# Designing a Minibinder for the Strands of a YlxP-like Protein

An exposed beta sheet poses a mixed chemical problem: hydrophobic side chains sit beside charged ones and polar backbone groups. A binder must cover the greasy patches while compensating polar atoms for the water they lose. Here the target is a YlxP-like protein from Gracilibacillus, and a 68-residue minibinder lays its first and third helices against the strands.

Target sequence: MVVYAEVELLLYEPYSLKDKRSILSRLKNQLHKQLNVAVSEIDFQDIWQRSRLAIVTVSSSKDISEKIIQQAIDLIDSFLEVERTITNVEVR

Starting binder: DEEEEEALAIPVATLLLDFFAKNDVSEEEFREIAKAEFESYGVDNPELIEEIIDVILEIIERARARRQ

Predicted complex (target, then binder):
């Protein structure tokens, strides 16, 4: 069962585009380390203060996949450098 | 082993999602590239592969539509 989320983030005053990419790289590394998820920035790549991430997971059941997606969202919320503004979760 | 195939598919899905987000290729071309990439990494589950490809296409096409 595939479950995915699109998450829009506001980044708190990054010092540069390079700084934004460093923040997102740390976030993506933690997601990959802790969870079985695919994650990529799908919009706002050239905007310092915004990002939209796609997060995709697959597992044996819808419930497991939804739990993994919620854990990914919770991990994102633990990063002080970002604020989650829009979240859309879909089940396939 | 279903769990092993699911685990192998995730790194491939990340690469494909990154690729499609950065490159403006047709749906047909993306499907060909994606199938080849999954097969090269040893993912041999056509239903799983097609489900993931459909999700990636929906995500990226929706993001592109939002920019219009």

All structures and binding outcomes here are computed predictions, not measurements. Each round mutates the parent sequence, meaning the best binder so far, and is judged against it.

## Round 1: Arg66Asn

Binder Arg66, in helix 3, forms a salt bridge with target Glu6 but also rests against the positive target Arg52. With asparagine, predicted binding is about the same, and the parent sequence stays. Asn66 only grazes Arg52, so losing an attraction and a repulsion together may roughly cancel.

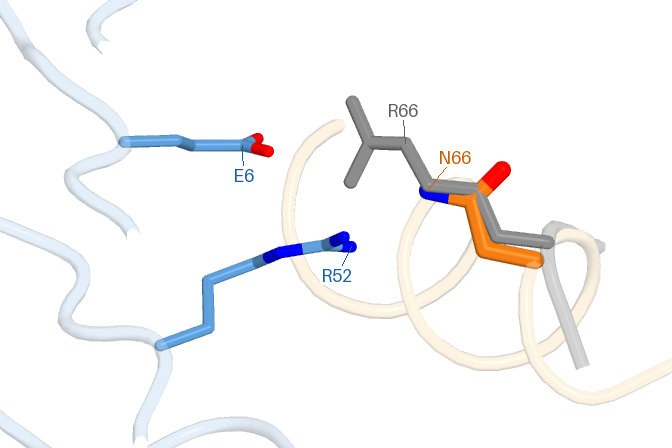
Arg66Asn beside target Glu6 and Arg52, with the old side chain gray, the new one orange and target residues blue. In every panel, a dashed line is a polar contact in that particular model; the discussion ignores those that don't recur across predictions.

## Round 2: Ile52Leu

Ile52, in the binder's third helix, scarcely reaches target Val2. The mutation is predicted to stabilize the complex and is kept. Leu52 settles against Val2, although binder Ile60 loses contact with target Ile42. Moving the branch point outward probably gives the same hydrophobic volume a better fit.

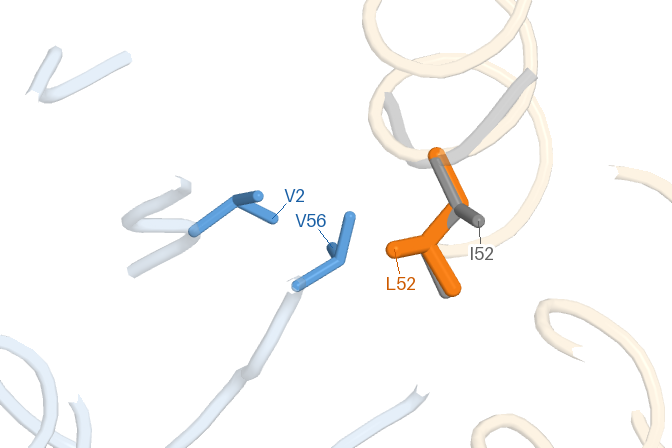
Ile52Leu with target Val2 and Val56.

## Round 3: Thr14Asn + Ala21Val

In helix 1, Thr14 touches target Ala38 and hydrogen-bonds to the target's Val39 backbone, while Ala21 brushes target Glu41, Ile42 and Gln45. Predicted binding is stronger, and both mutations join the parent sequence.

Asn14 preserves threonine's contacts and adds a hydrogen bond to target His32, and Val21 rests on Ile42. Elsewhere, binder Ile10 gains target Val58, while binder Asp18 loses a backbone hydrogen bond with target Ser40. An amide serving two partners and a larger hydrophobic group could both help, but their effects cannot be separated.

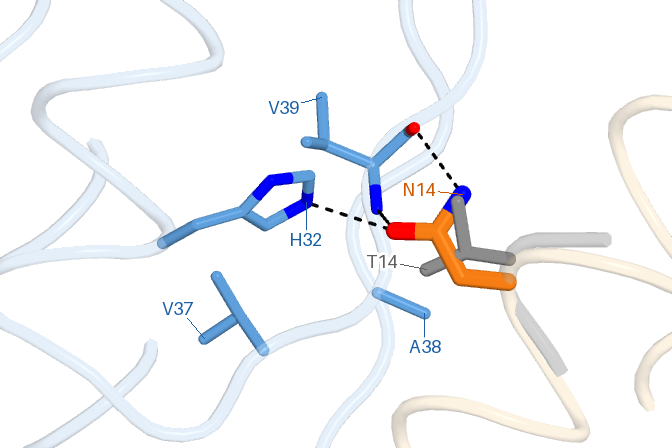
Thr14Asn with target His32, Val37, Ala38 and Val39.

## Round 4: Ile10Trp + Val21Tyr + Leu48Trp + Val55Phe

Ile10 covers target Asn36, Val37, Ala38, Thr57 and Val58. Val21 meets target Ile42, Leu48 meets target Val58, and Val55 lies among target Val2, Tyr4, Val56 and Arg92. Predicted binding is far weaker, and the set is discarded. The binder cannot be placed reliably, so its new contacts are unknown. Four aromatic side chains plausibly overcrowd the interface.

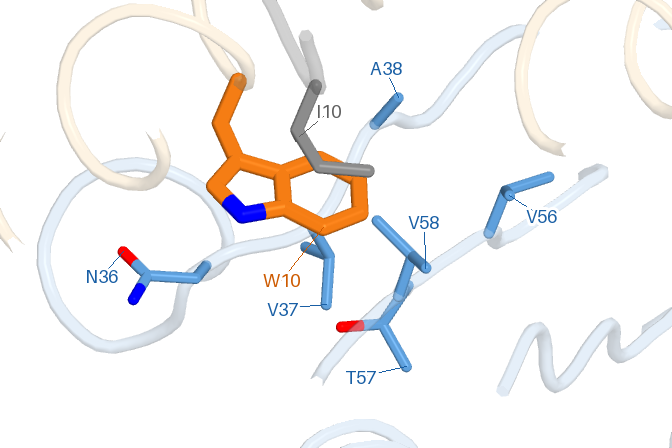
Ile10Trp with target Asn36 to Ala38 and Val56 to Val58.

## Round 5: Val55Ile

Val55, in helix 3, contacts target Val2, Tyr4, Val56 and Arg92. Adding one carbon is predicted to destabilize the complex, so valine stays. Ile55 keeps three partners but loses Val56, suggesting that extra bulk fits poorly here.

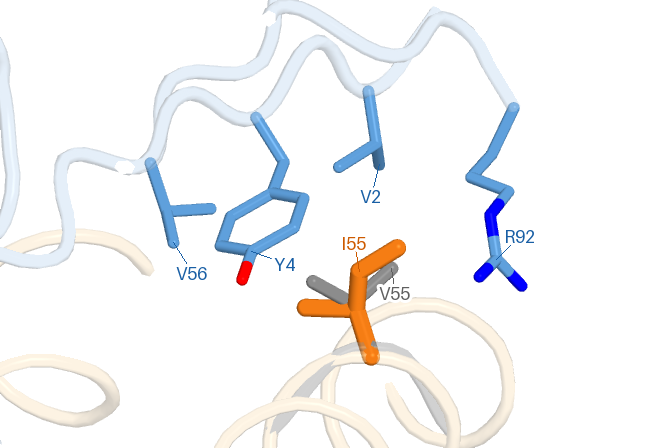
Val55Ile with target Val2, Tyr4, Val56 and Arg92.

## Round 6: Val55Gln

The same valine, among the same four target residues, now becomes a longer, polar residue. Predicted binding is weaker, and the mutation is dropped. Gln55 touches all four and hydrogen-bonds to target Arg92. However, binder Glu58 and Arg62 lose their hydrogen bonds to target Tyr4, and binder Arg67 no longer packs against target Asp43. As with isoleucine, size is a likely problem.

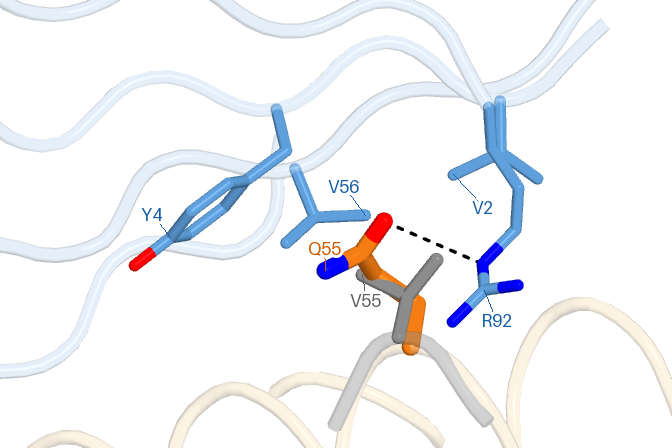
Val55Gln among target Val2, Tyr4, Val56 and Arg92.

## Round 7: Asn14Val + Arg66Asp

Asn14 hydrogen-bonds to target His32 and Val39, while Arg66 pairs with target Glu6 beside target Arg52. Together the mutations are predicted to destabilize the complex greatly, and neither is kept. Asp66 forms a salt bridge with Arg52, but Val14 retains only target Ala38, and binder Ile10 loses target Thr57 and Val58. Since replacing Arg66 was tolerated earlier, suspicion falls on valine's nonpolar side chain, though aspartate may contribute.

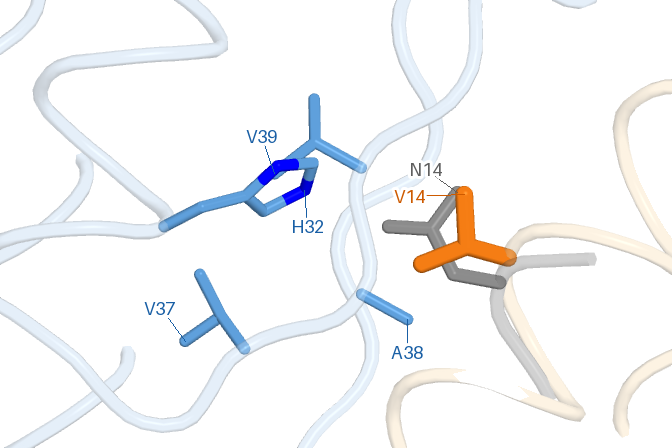
Asn14Val with target His32, Val37, Ala38 and Val39.

## Round 8: Pro11Lys + Arg62Glu

Pro11, in helix 1, has no lasting target contact. Arg62, in helix 3, hydrogen-bonds to target Tyr4 and forms salt bridges with target Glu6 and Glu90. Predicted binding is essentially unchanged, so the parent sequence stands. Lys11 finds no partner, Glu62 sits near the like-charged target Glu6, and binder Ile10 gains target Val56. These contacts do not explain why charge reversal is tolerated.

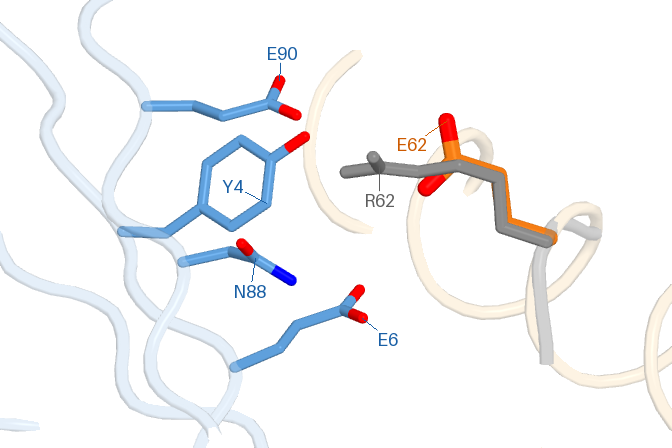
Arg62Glu with target Tyr4, Glu6, Asn88 and Glu90.

## Round 9: Glu28Ala

Glu28 lies in helix 2, away from the interface. Alanine leaves predicted binding about level and is not adopted. It too has no target partner, which probably explains the indifference.

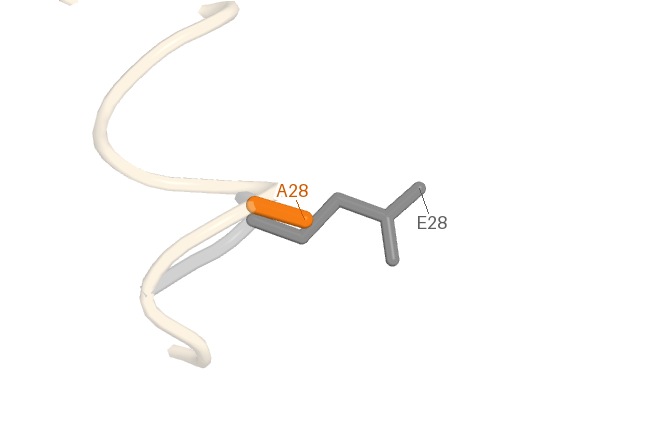
Glu28Ala, with no target residue near enough to draw.

## Round 10: Glu6Asp + Ile10Val + Ile59Val + Arg62Gln

Binder Glu6 lies on target Val58 and Ser59, and Ile10 spans the target segments around Val37 and Val58. Ile59 touches target Tyr4, Ile42 and Ala54, while Arg62 engages target Tyr4, Glu6 and Glu90. Shortening all four makes predicted binding far weaker, and the set is rejected.

Asp6 keeps its contacts, but Val10 loses target Thr57 and Val58, Val59 loses Ala54, and Gln62 hardly reaches the target. Binder Arg66 also slips off target Arg52. Cumulative loss of packing may be responsible, with no single mutation isolated.

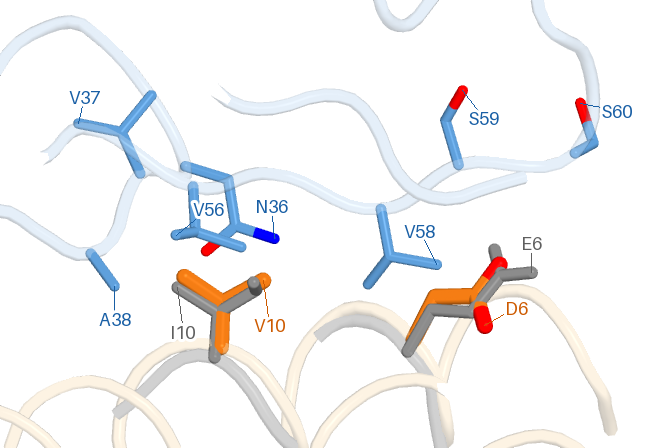
Ile10Val and Glu6Asp with target Asn36 to Ala38, Val56 and Val58 to Ser60.

## Round 11: Ala7Arg

Ala7, in helix 1, just brushes target Asn36. Predicted binding hardly changes, and alanine remains. Arg7 makes the same glancing contact, so its length and charge apparently add little here.

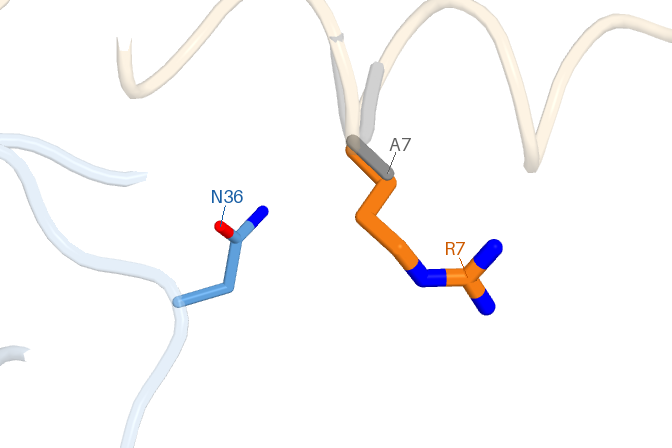
Ala7Arg beside target Asn36.

## Round 12: Glu6Ser + Asn14Leu + Leu48Phe + Glu58Asn

Binder Glu6 and Leu48 both touch target Val58, and Asn14 bonds to target His32 and Val39. Glu58, in helix 3, hydrogen-bonds to target Tyr4 and pairs with target Arg92. The combination is predicted to destabilize the complex severely and is dropped. No dependable bound arrangement emerges, so lost polar bonds and added bulk are only possible causes.

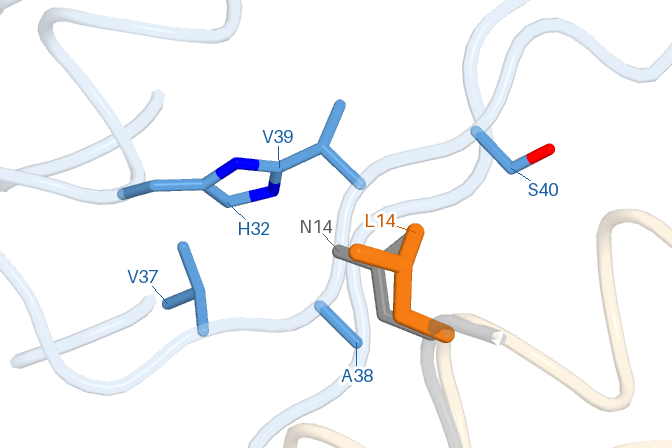
Asn14Leu with target His32 and Val37 to Ser40.

## Round 13: Asn14Val + Glu58His

Asn14 links target His32 and Val39, while Glu58 engages target Tyr4 and Arg92 near the negative target Glu90. Predicted binding is much weaker, leaving the parent sequence in place. Val14 touches target His32 and Ala38 without hydrogen bonds, and binder Ile10 again loses target Thr57 and Val58. His58 keeps the Tyr4 bond and touches Arg92, but lacks the salt bridge. The resemblance to round 7 implicates Val14 without isolating it.

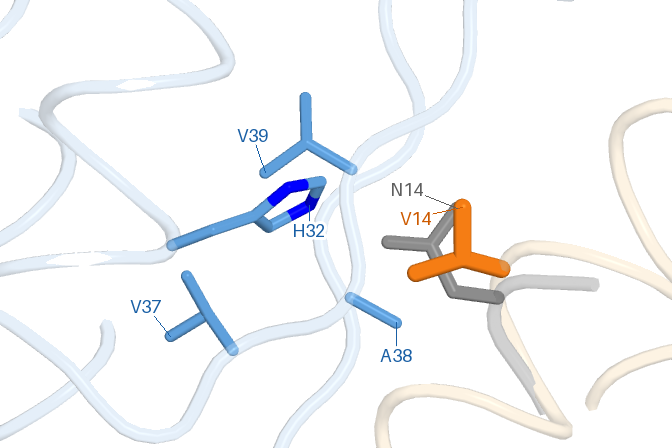
Asn14Val beside target His32 and Val37 to Val39.

## Round 14: Asp18Ser + Glu58Gln

Asp18, in helix 1, hydrogen-bonds to target Ser40, and Glu58 holds target Tyr4 and Arg92. Removing both charges is predicted to destabilize the complex, so both acids stay. Ser18 still bonds to Ser40, and Gln58 bonds to target Tyr4, Glu90 and Arg92. Neutral hydrogen bonds may be poor substitutes for charged ones, particularly the salt bridge.

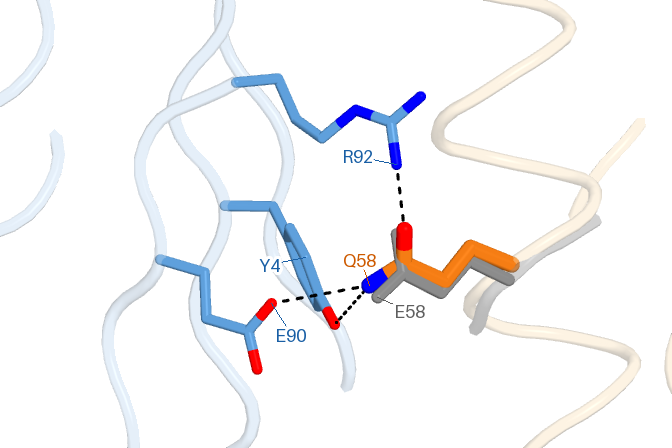
Glu58Gln with target Tyr4, Glu90 and Arg92.

## Round 15: Ala13Leu + Arg62Pro

Ala13, in helix 1, grazes target Ala38, and Arg62 reaches target Tyr4, Glu6 and Glu90. The pair gives weaker predicted binding and is set aside. Leu13 covers target Ala38 and Val56, while Pro62 has no steady partner. Despite some gains elsewhere, binder Ile10, Leu48 and Leu52 lose target Thr57, Val58 and Val2, respectively. Proline may distort helix 3, or leucine may shift the binder on the sheet.

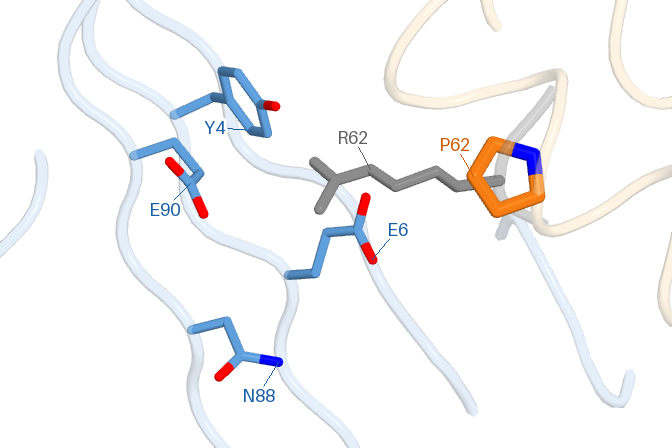
Arg62Pro with target Tyr4, Glu6, Asn88 and Glu90.

## Round 16: Arg67Ile

At the end of helix 3, Arg67 forms a salt bridge with target Asp43 and hydrogen-bonds to the target's Ile42 backbone. Predicted binding is weaker with isoleucine, so arginine is retained. Ile67 touches Asp43 but makes neither polar interaction, and binder Arg66 loses its bridge to target Glu6. The guanidinium group probably anchors this end of the helix.

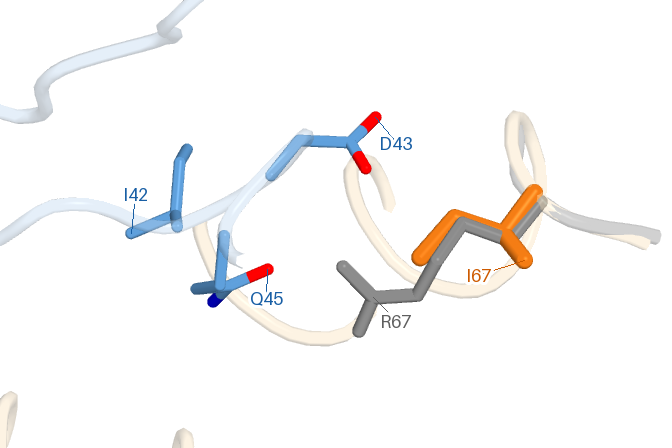
Arg67Ile with target Ile42, Asp43 and Gln45.

## Round 17: Glu2Gln + Ala7Arg + Ile10Val + Glu51Ala

Glu2 has no regular partner, Ala7 skims target Asn36, and Ile10 covers target Asn36 to Ala38, Thr57 and Val58. In helix 3, Glu51 lies against target Val2. The set is predicted to stabilize the complex and is carried forward.

Gln2 remains free, Arg7 makes a backbone hydrogen bond with Asn36, Val10 gives up Thr57 and Val58, and Ala51 scarcely meets Val2. Binder Glu6 gains a hydrogen bond to the target's Ser60 backbone, and binder Leu52 reaches target Val58. Smaller side chains may let the helices settle differently. Ala7Arg alone was neutral, so the gain seems to need at least one other mutation.

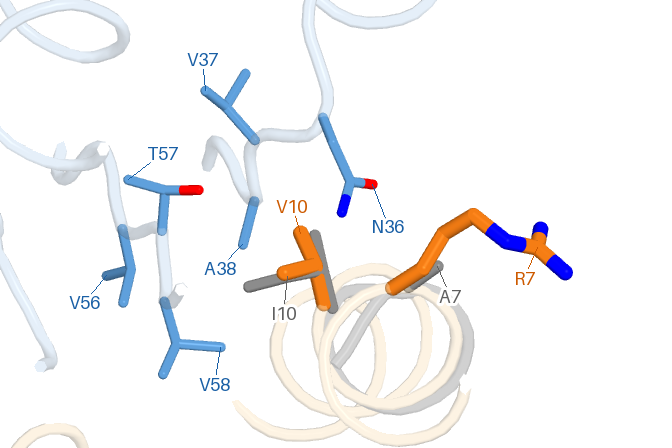
Ile10Val and Ala7Arg with target Asn36 to Ala38 and Val56 to Val58.

## What this target asks of a binder

The best design combines the mutations of rounds 2, 3 and 17. Its modelled interface is confident, and its predicted binding is far stronger than that of the starting binder.

Final binder: DQEEEERLAVPVANLLLDFFVKNDVSEEEFREIAKAEFESYGVDNPELIEALIDVILEIIERARARRQ

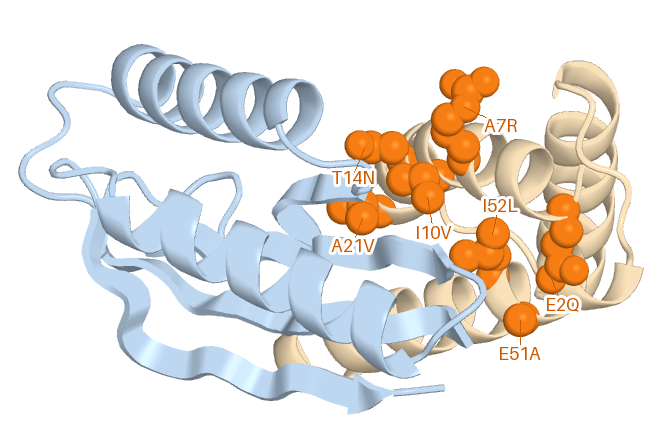
The final complex, with the target pale blue, the binder pale orange and side chains that differ from the start as orange spheres.

The predictions favor closely fitted aliphatic side chains over the sheet. The clearest cases are binder Leu52, on target Val2 and Val58, and a compact Val55 beside target Tyr4. Binder Val10, Leu17, Val21, Leu48 and Ile59 complete this surface.

Around it, they favor specific polar partners: an amide at binder position 14 for target His32 and the Val39 backbone, and arginine at 67 for target Asp43. Acids at 18 and 58 appear to suit target Ser40 and Arg92. Of these polar positions, only 67 was tested alone. Binder positions 28 and 66 tolerate some change, as does 62 when Glu62 accompanies Lys11.

The predictions argue against crowding the interface with several aromatics, shortening many contacting residues at once, enlarging position 55, or making 14 or 67 hydrophobic. Proline within helix 3 is also suspect.